Nanobody swaps against inositol monophosphatase

The target is inositol monophosphatase from Pseudomonadota.

Target sequence: MIRETAAAELLPRFRNLSRDDVRQKRPNDFVTVADVAAEQRLASGLAKILPGVPVVGEEAVEDDAGLLDLIGRPGEMCWIVDPLDGTANFAAGRATFAIIVALVADGRTIGGWIFDVPNGRMAMALVGQGVTLDGTAVVGAPSVRSSAGFVGYRIRKAFDRQLPAVRRRGLGSVSTLRCAGIEYLEILAGRASFSIYRRTKPWDHAAGALMLAEAGGGAVRFDGGDYGPAQPIDAGLIGAPSQQALADVRAAFDALELPLLQPEED

Starting nanobody, the first baseline (both chains are numbered sequentially): QVQLVESGGGLVQSGDSLRLSCTASGRTSSILLSGWYRQAPGKRRELVADILSERFINYADSVKGRFTISRDNTKDTVYLQMNSLKPEDTAVYYCNAFIGSELESYWGKGTQVTVSS

The predicted pose of the binder on its target:
Amino acid sequence: MIRETAAAELLPRFRNLSRDDVRQKRPNDFVTVADVAAEQRLASGLAKILPGVPVVGEEAVEDDAGLLDLIGRPGEMCWIVDPLDGTANFAAGRATFAIIVALVADGRTIGGWIFDVPNGRMAMALVGQGVTLDGTAVVGAPSVRSSAGFVGYRIRKAFDRQLPAVRRRGLGSVSTLRCAGIEYLEILAGRASFSIYRRTKPWDHAAGALMLAEAGGGAVRFDGGDYGPAQPIDAGLIGAPSQQALADVRAAFDALELPLLQPEED
Amino acid sequence: QVQLVESGGGLVQSGDSLRLSCTASGRTSSILLSGWYRQAPGKRRELVADILSERFINYADSVKGRFTISRDNTKDTVYLQMNSLKPEDTAVYYCNAFIGSELESYWGKGTQVTVSS
Repeated sequence: MIRETAAAELLPRFRNLSRDDVRQKRPNDFVTVADVAAEQRLASGLAKILPGVPVVGEEAVEDDAGLLDLIGRPGEMCWIVDPLDGTANFAAGRATFAIIVALVADGRTIGGWIFDVPNGRMAMALVGQGVTLDGTAVVGAPSVRSSAGFVGYRIRKAFDRQLPAVRRRGLGSVSTLRCAGIEYLEILAGRASFSIYRRTKPWDHAAGALMLAEAGGGAVRFDGGDYGPAQPIDAGLIGAPSQQALADVRAAFDALELPLLQPEED
Repeated sequence: QVQLVESGGGLVQSGDSLRLSCTASGRTSSILLSGWYRQAPGKRRELVADILSERFINYADSVKGRFTISRDNTKDTVYLQMNSLKPEDTAVYYCNAFIGSELESYWGKGTQVTVSS
């Protein structure tokens, strides 16, 4: 179903959009006809898989923020969908974008899927059953100081101002692909060892946080609390594929004296 | 392919008990969630109970305290113990298994439960 959505709604439109097919919602925040069509197709397919389970999509929440209240209800399930993670990349013709799906039950993520559309890579995790990348089990490596990591663009200025201190703490090169889904896949593939995000929209992070936990690591808020898909969007998130790597990046983050940054616009 | 077979339905009187069983065969290694749904004539299919683990079980409000779901992973079998049955429980009961690795839901053909007043 996820692969079929990509083939029907994303790939035919990639590098084939007109000006009228793209709209800027906010600075650095875009939506295309592909996002809307993919979300509608995913919502329809997921409703057939688990009848009566609501779907919380990124684009639907833009029209009705009250849908966020469906996440985290005790004893209830919902799907969380990002039909096109990396919309700015997609609109610019850059081949770095993903579909992200999460299943939440009783406020906890129990299933996650990240599909790298241009490259055809699928990561998936089920709670208590580990994580796979293209069918191969992933187990996170121990911490490697000076390893590469991903830092979301909203906090990147603070890291750049402290670059010498970042390097002294063993946080090697930091970057962004402007696509959280692909960033999680790069961590699972062993090409990066941590992620740090200021804003934690559930459709970007619910699946990836589960995958890091199932690899043997985890994801924690800036205040030290555990990730949950209903957490405040500005609570922050530090993720790593092993507990040792998580402890190391956490300690390095805390030692940099990065105060809770005020949100950038949007 | 996964196949689900329900058993244990029948005609009973109000206040009676029934135990439904659902056995999965085929590729069952990635079953994340198992459950029971029911559909009365002219109504939508509704969740009755589902189970992820012994620590995560959901019931519809209308059956809480009367129905108990359980799962035996060694037999790939899900059970629904239905106590204190009411005429309102009359429906076709469908077994469901969610196969997370394929993002698919599988359904049994259903078993009829009829509760006479």

All structures and binding outcomes here are computed predictions, and none comes from an experiment.

Problem: How does L52H+L103Y, in the binder's CDR2 and CDR3, compare with the baseline?

Solution: The mutant is a poorer predicted binder. In the baseline, binder L52 rests on target I110, and binder L103 sits among target M1, I2, W79 and W113. Both swaps bring polar rings to these greasy surfaces, which may suit them badly. The mutant has no reliable pose, and neither swap can be blamed alone.

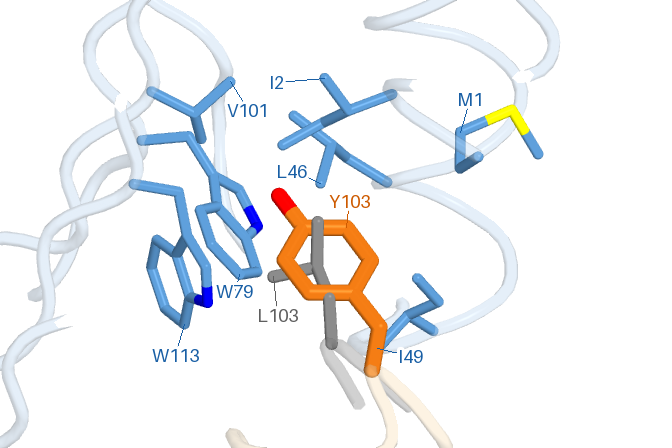
Binder L103Y is shown among target M1, I2, W79 and W113, with the old side chain gray, the new one orange and target residues blue. The close-ups each come from a single predicted structure, whose polar contacts are dashed; the text counts only contacts that most of the models share.

Problem: What happens with F56Y in CDR2 and two CDR3 swaps, together F56Y+F98I+L103Y?

Solution: This is a poorer predicted binder too, with no dependable placement. Baseline F56 lies against target A105 and D106, while F98 covers target I49, W79 and W113. Shrinking F98 while enlarging binder L103 may spoil their fit to a shared hydrophobic patch, though the effects cannot be separated.

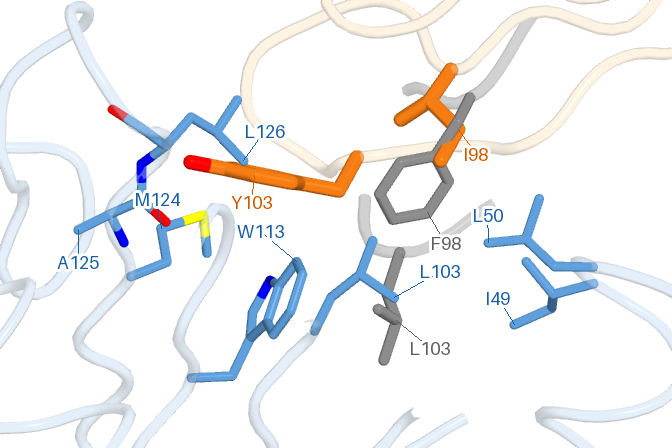
Binder F98I and L103Y are laid onto the earlier design's pose, near target I49, L50 and W113.

Problem: What does the single CDR3 swap G100E do?

Solution: It makes a poorer predicted binder. Binder G100 hydrogen-bonds through its backbone to target W113, whereas the mutant cannot be placed with confidence. A negative charge may be unwelcome in these largely nonpolar surroundings.

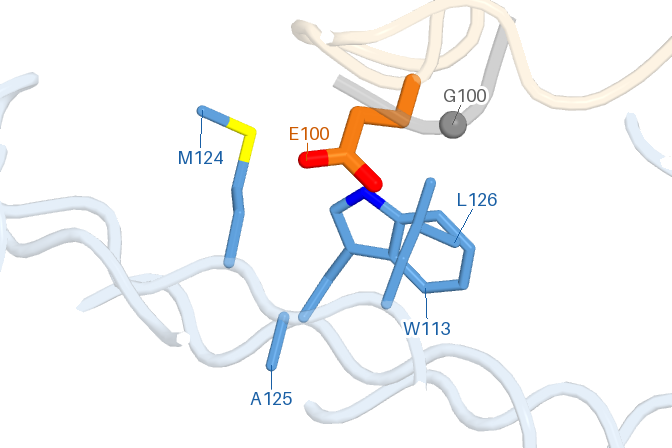
Binder G100E is shown near target W113, M124 and L126.

Problem: How does L52V+G100Y fare?

Solution: The mutant is about as good a predicted binder as the baseline, which stays. Binder V52 keeps the contact with target I110. Y100 preserves the backbone bond to target W113 and adds packing against A125 and L126. Elsewhere, binder Y37 bonds to the backbone of target P51, and F98 reaches target L50. Position 100 can therefore hold a large ring, at least alongside V52, but the extra contacts bring no net gain.

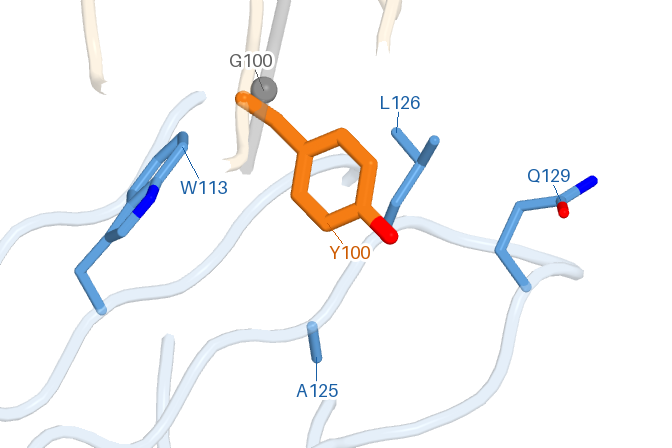
Binder G100Y is shown beside target W113, A125 and L126.

Problem: What is the effect of G100L alone?

Solution: A poorer predicted binder results, with no trustworthy pose to retain the backbone bond to target W113. Leucine is uncharged and smaller than the tolerated tyrosine, so neither charge nor bulk alone explains position 100. Shape may matter, but the contacts do not settle it.

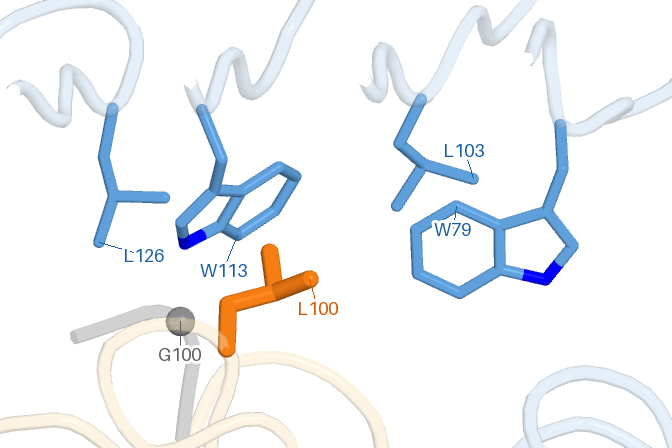
Binder G100L is shown near target W79, W113 and L126.

Problem: How does L32W, in CDR1, compare?

Solution: The mutant is a far better predicted binder and becomes the baseline. Binder L32 touches only target L126, while W32 spans target L103, I110 and L126. Binder F98 also picks up target L50. The broad indole ring probably covers hydrophobic strand surface that leucine is too small to reach.

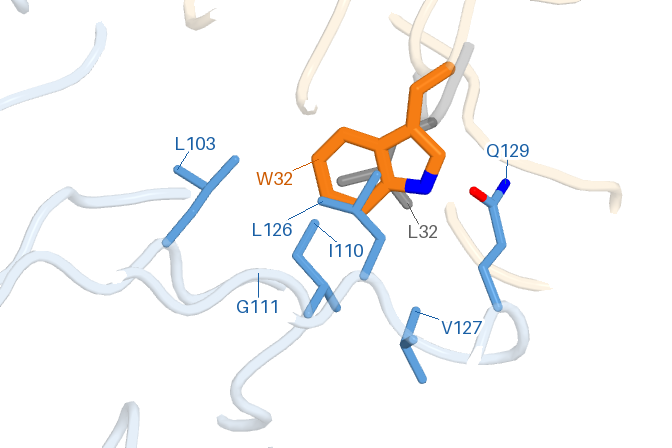
Binder L32W is shown against target L103, I110 and L126.

Problem: With W32 in place, what does I57K+N58Q+S101Q do across CDR2 and CDR3?

Solution: It gives a better predicted binder, and all three swaps carry forward. Binder position 57 has no stable contact before or after. N58 only grazes the target, whereas Q58 settles against target M77. S101 brushes target M124 and L126, but Q101 packs against both and against T132, hydrogen-bonding to T132 and the G130 backbone. It also takes over the backbone bond to target W113 from binder G100. Glutamine's longer reach plausibly helps, though no swap is tested alone.

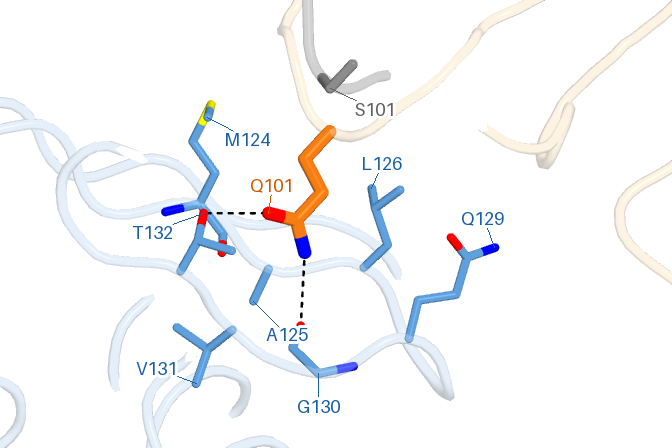
Binder S101Q is shown with target M124, L126, G130 and T132.

Problem: How does the CDR3 combination F98L+G100L+L103Y fare?

Solution: It is a far poorer predicted binder, and its pose is uncertain. Baseline F98 covers target I49, L50 and W79, G100 skims target L126, and binder L103 nestles in a pocket that includes target I2, L46, W79 and W113. G100L is already unfavorable alone, and reshaping the two neighboring hydrophobic contacts may add to the cost.

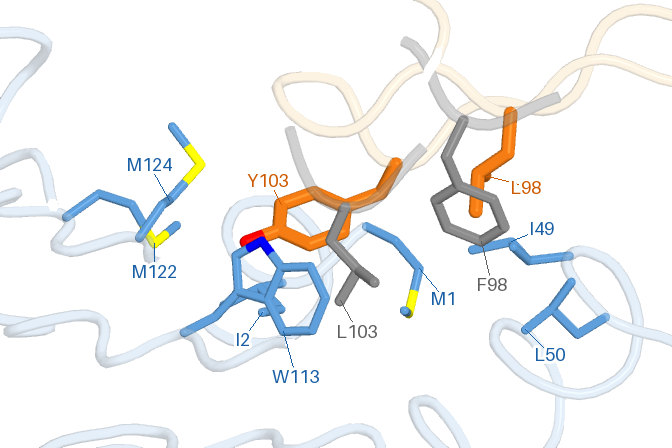
Binder F98L and L103Y are shown near target M1, I2, I49, L50 and W113.

Problem: What happens when the binder's CDR3 takes only L103W?

Solution: The mutant is a far poorer predicted binder. W103 touches the same target residues as the leucine: M1, I2, L46, I49, W79, V101 and W113. However, binder Q101 loses its backbone bond to target W113 and its contact with L126, and binder F56 trades target A105 for R108. The ring may be too large for the pocket, nudging other contacts out of place.

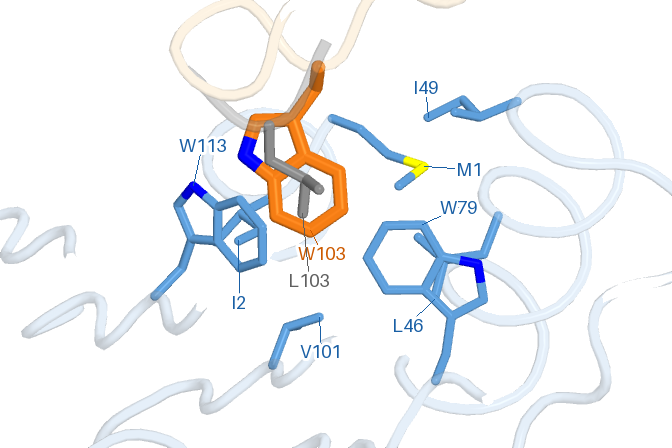
Binder L103W is shown among target M1, I2, L46, I49, W79 and W113.

Problem: What does L33I+D50V, in CDR1 and CDR2, do?

Solution: This pair yields a far better predicted binder, the new baseline. Binder L33 contacts target L50, while I33 only skims target M77, L103 and I110. Binder D50 hardly meets target M77, but V50 packs against it. Replacing a carboxylate beside methionine with a nonpolar group may ease burial, although the two swaps are not separated. Binder F56 and Q58 gain target E76, and Y37 bonds to the target P51 backbone. The improvement comes despite Q58 losing its packing on target M77 and Q101 losing its bonds to target W113 and G130.

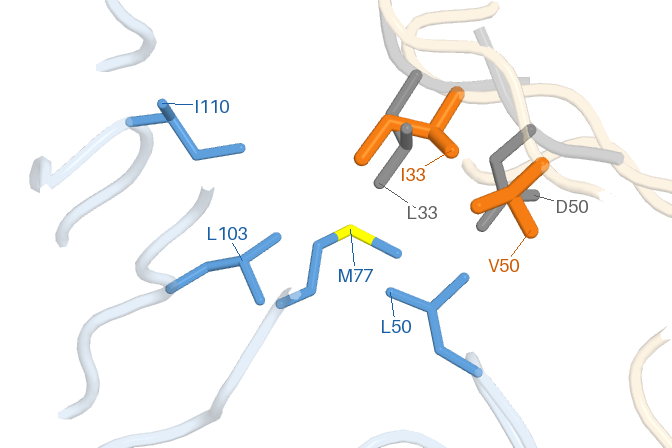
Binder L33I and D50V are shown near target L50, M77, L103 and I110.

Problem: How does F98M+S105L, both in CDR3, compare?

Solution: The mutant is a poorer predicted binder. Where binder F98 covers target I49, L50 and W79, M98 keeps only I49. Binder L105 still touches target I49 but lacks serine's hydrogen bond to its backbone. The pose shifts, and binder Y37, V50 and Q58 lose contacts. A new salt bridge from binder R55 to target D106 apparently fails to compensate.

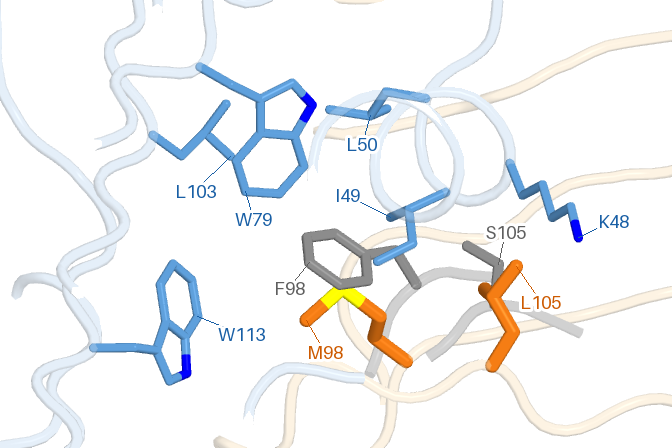
Binder F98M and S105L are shown near target K48, I49, L50 and W79.

Problem: What comes of Q58S+N96L+L103D, spanning CDR2 and CDR3?

Solution: A far poorer predicted binder emerges. Binder Q58 contacts target E76 and bonds to the M77 backbone, while S58 bonds to the G75 backbone instead. Binder position 96 stays marginal to the interface either way. D103 holds only target M1, giving up leucine's contacts with I2, I49, W79 and W113. Offering a short, charged side chain to that hydrophobic pocket is a likely cost, though it is not isolated here.

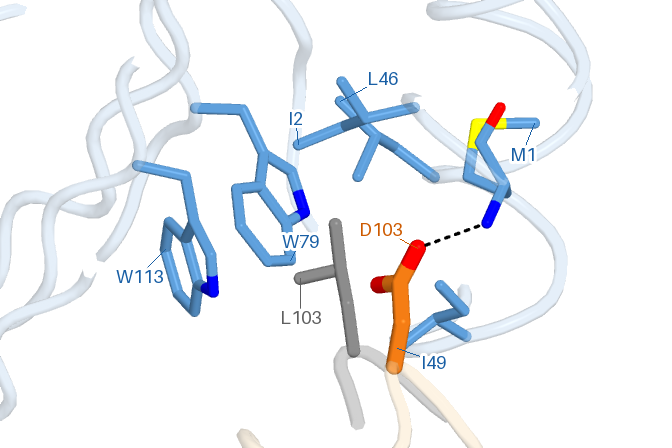
Binder L103D is shown near target M1, I2, I49, W79 and W113.

Problem: How does F98L+Q101V+S105F, all in CDR3, fare?

Solution: It is a far poorer predicted binder. Binder L98 touches target W113 in place of I49, L50 and W79. V101 loses glutamine's firm contact with target M124 and L126 and its hydrogen bond to Q129. F105 lies against target K48 and I49 without serine's backbone bond. The pose moves, and binder E102 gains a salt bridge to target R3. Extra hydrophobicity seems a poor substitute for fit and well-placed polar groups.

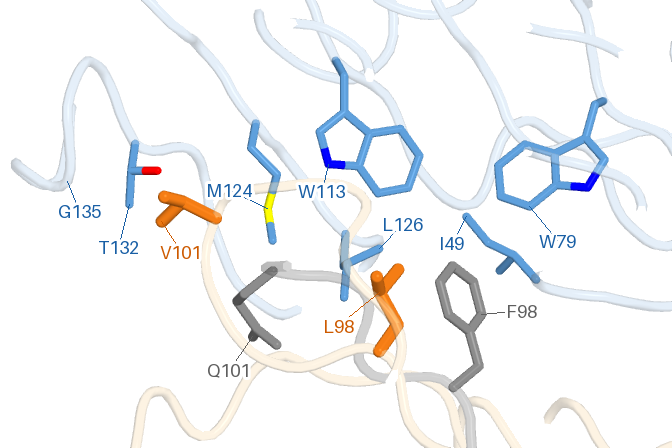
Binder F98L and Q101V are shown near target I49, W79, W113, M124 and L126.

Problem: What does W32L+F56H+S105R, one swap in each CDR, do?

Solution: The mutant is a far poorer predicted binder. Binder W32 spans target L103, I110, W113 and L126, but L32 retains only L126. Binder F56 lies across target G75, E76, M77, A105 and D106, while H56 makes no lasting contact. Binder R105 bonds to the backbone of target K48 instead of I49. Undoing the favorable L32W probably accounts for part of the loss.

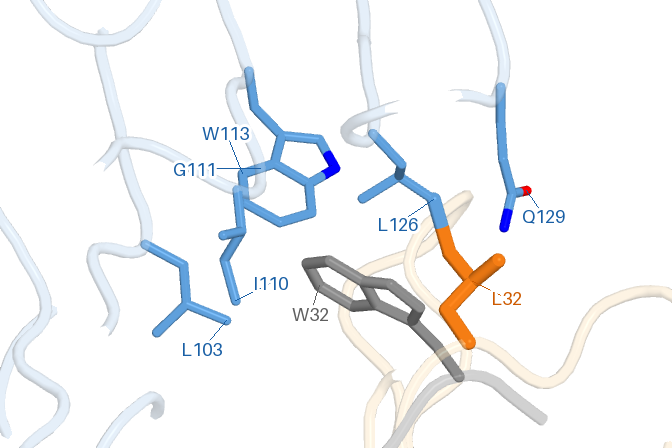
Binder W32L is shown near target L103, I110, W113 and L126.

The best design overall carries L32W+L33I+D50V+I57K+N58Q+S101Q. It is a far better predicted binder than the start, with a confidently modelled interface.

Final sequence: QVQLVESGGGLVQSGDSLRLSCTASGRTSSIWISGWYRQAPGKRRELVAVILSERFKQYADSVKGRFTISRDNTKDTVYLQMNSLKPEDTAVYYCNAFIGQELESYWGKGTQVTVSS

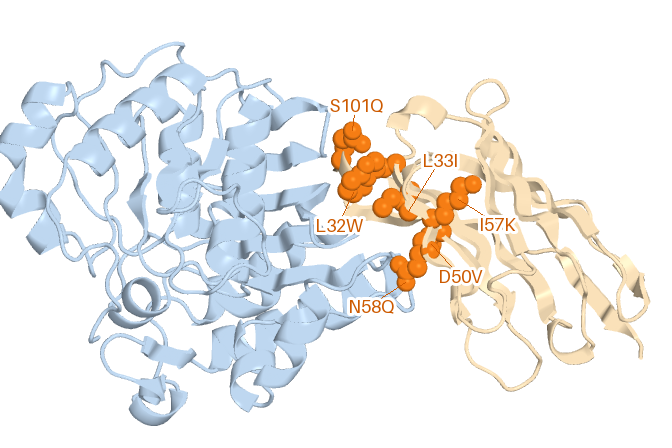
The final complex is shown with the target pale blue, the binder pale orange and the side chains that differ from the start as orange spheres.

The predictions favor a binder that covers this target's hydrophobic surface with closely fitted side chains. The clearest evidence supports tryptophan at binder 32, across target L103, I110, W113 and L126, and leucine at binder 103, in the pocket around target I2, I49, W79 and W113. Combined swaps suggest phenylalanine at binder 98 over target I49, L50 and W79, phenylalanine at 56 by target M77 and A105, and valine at 50 against target M77, paired with isoleucine at 33. An aliphatic residue at binder 52 suits target I110.

Around this core, the predictions favor neutral hydrogen-bonding groups: binder Q58 toward the target M77 backbone, Q101 toward target Q129, and S105 and framework Y37 toward the backbones of target I49 and P51. Glycine suffices at binder 100. The swaps to avoid are glutamate or leucine at 100 and tryptophan at 103, and, less certainly, tyrosine or aspartate at 103 and smaller side chains at 98.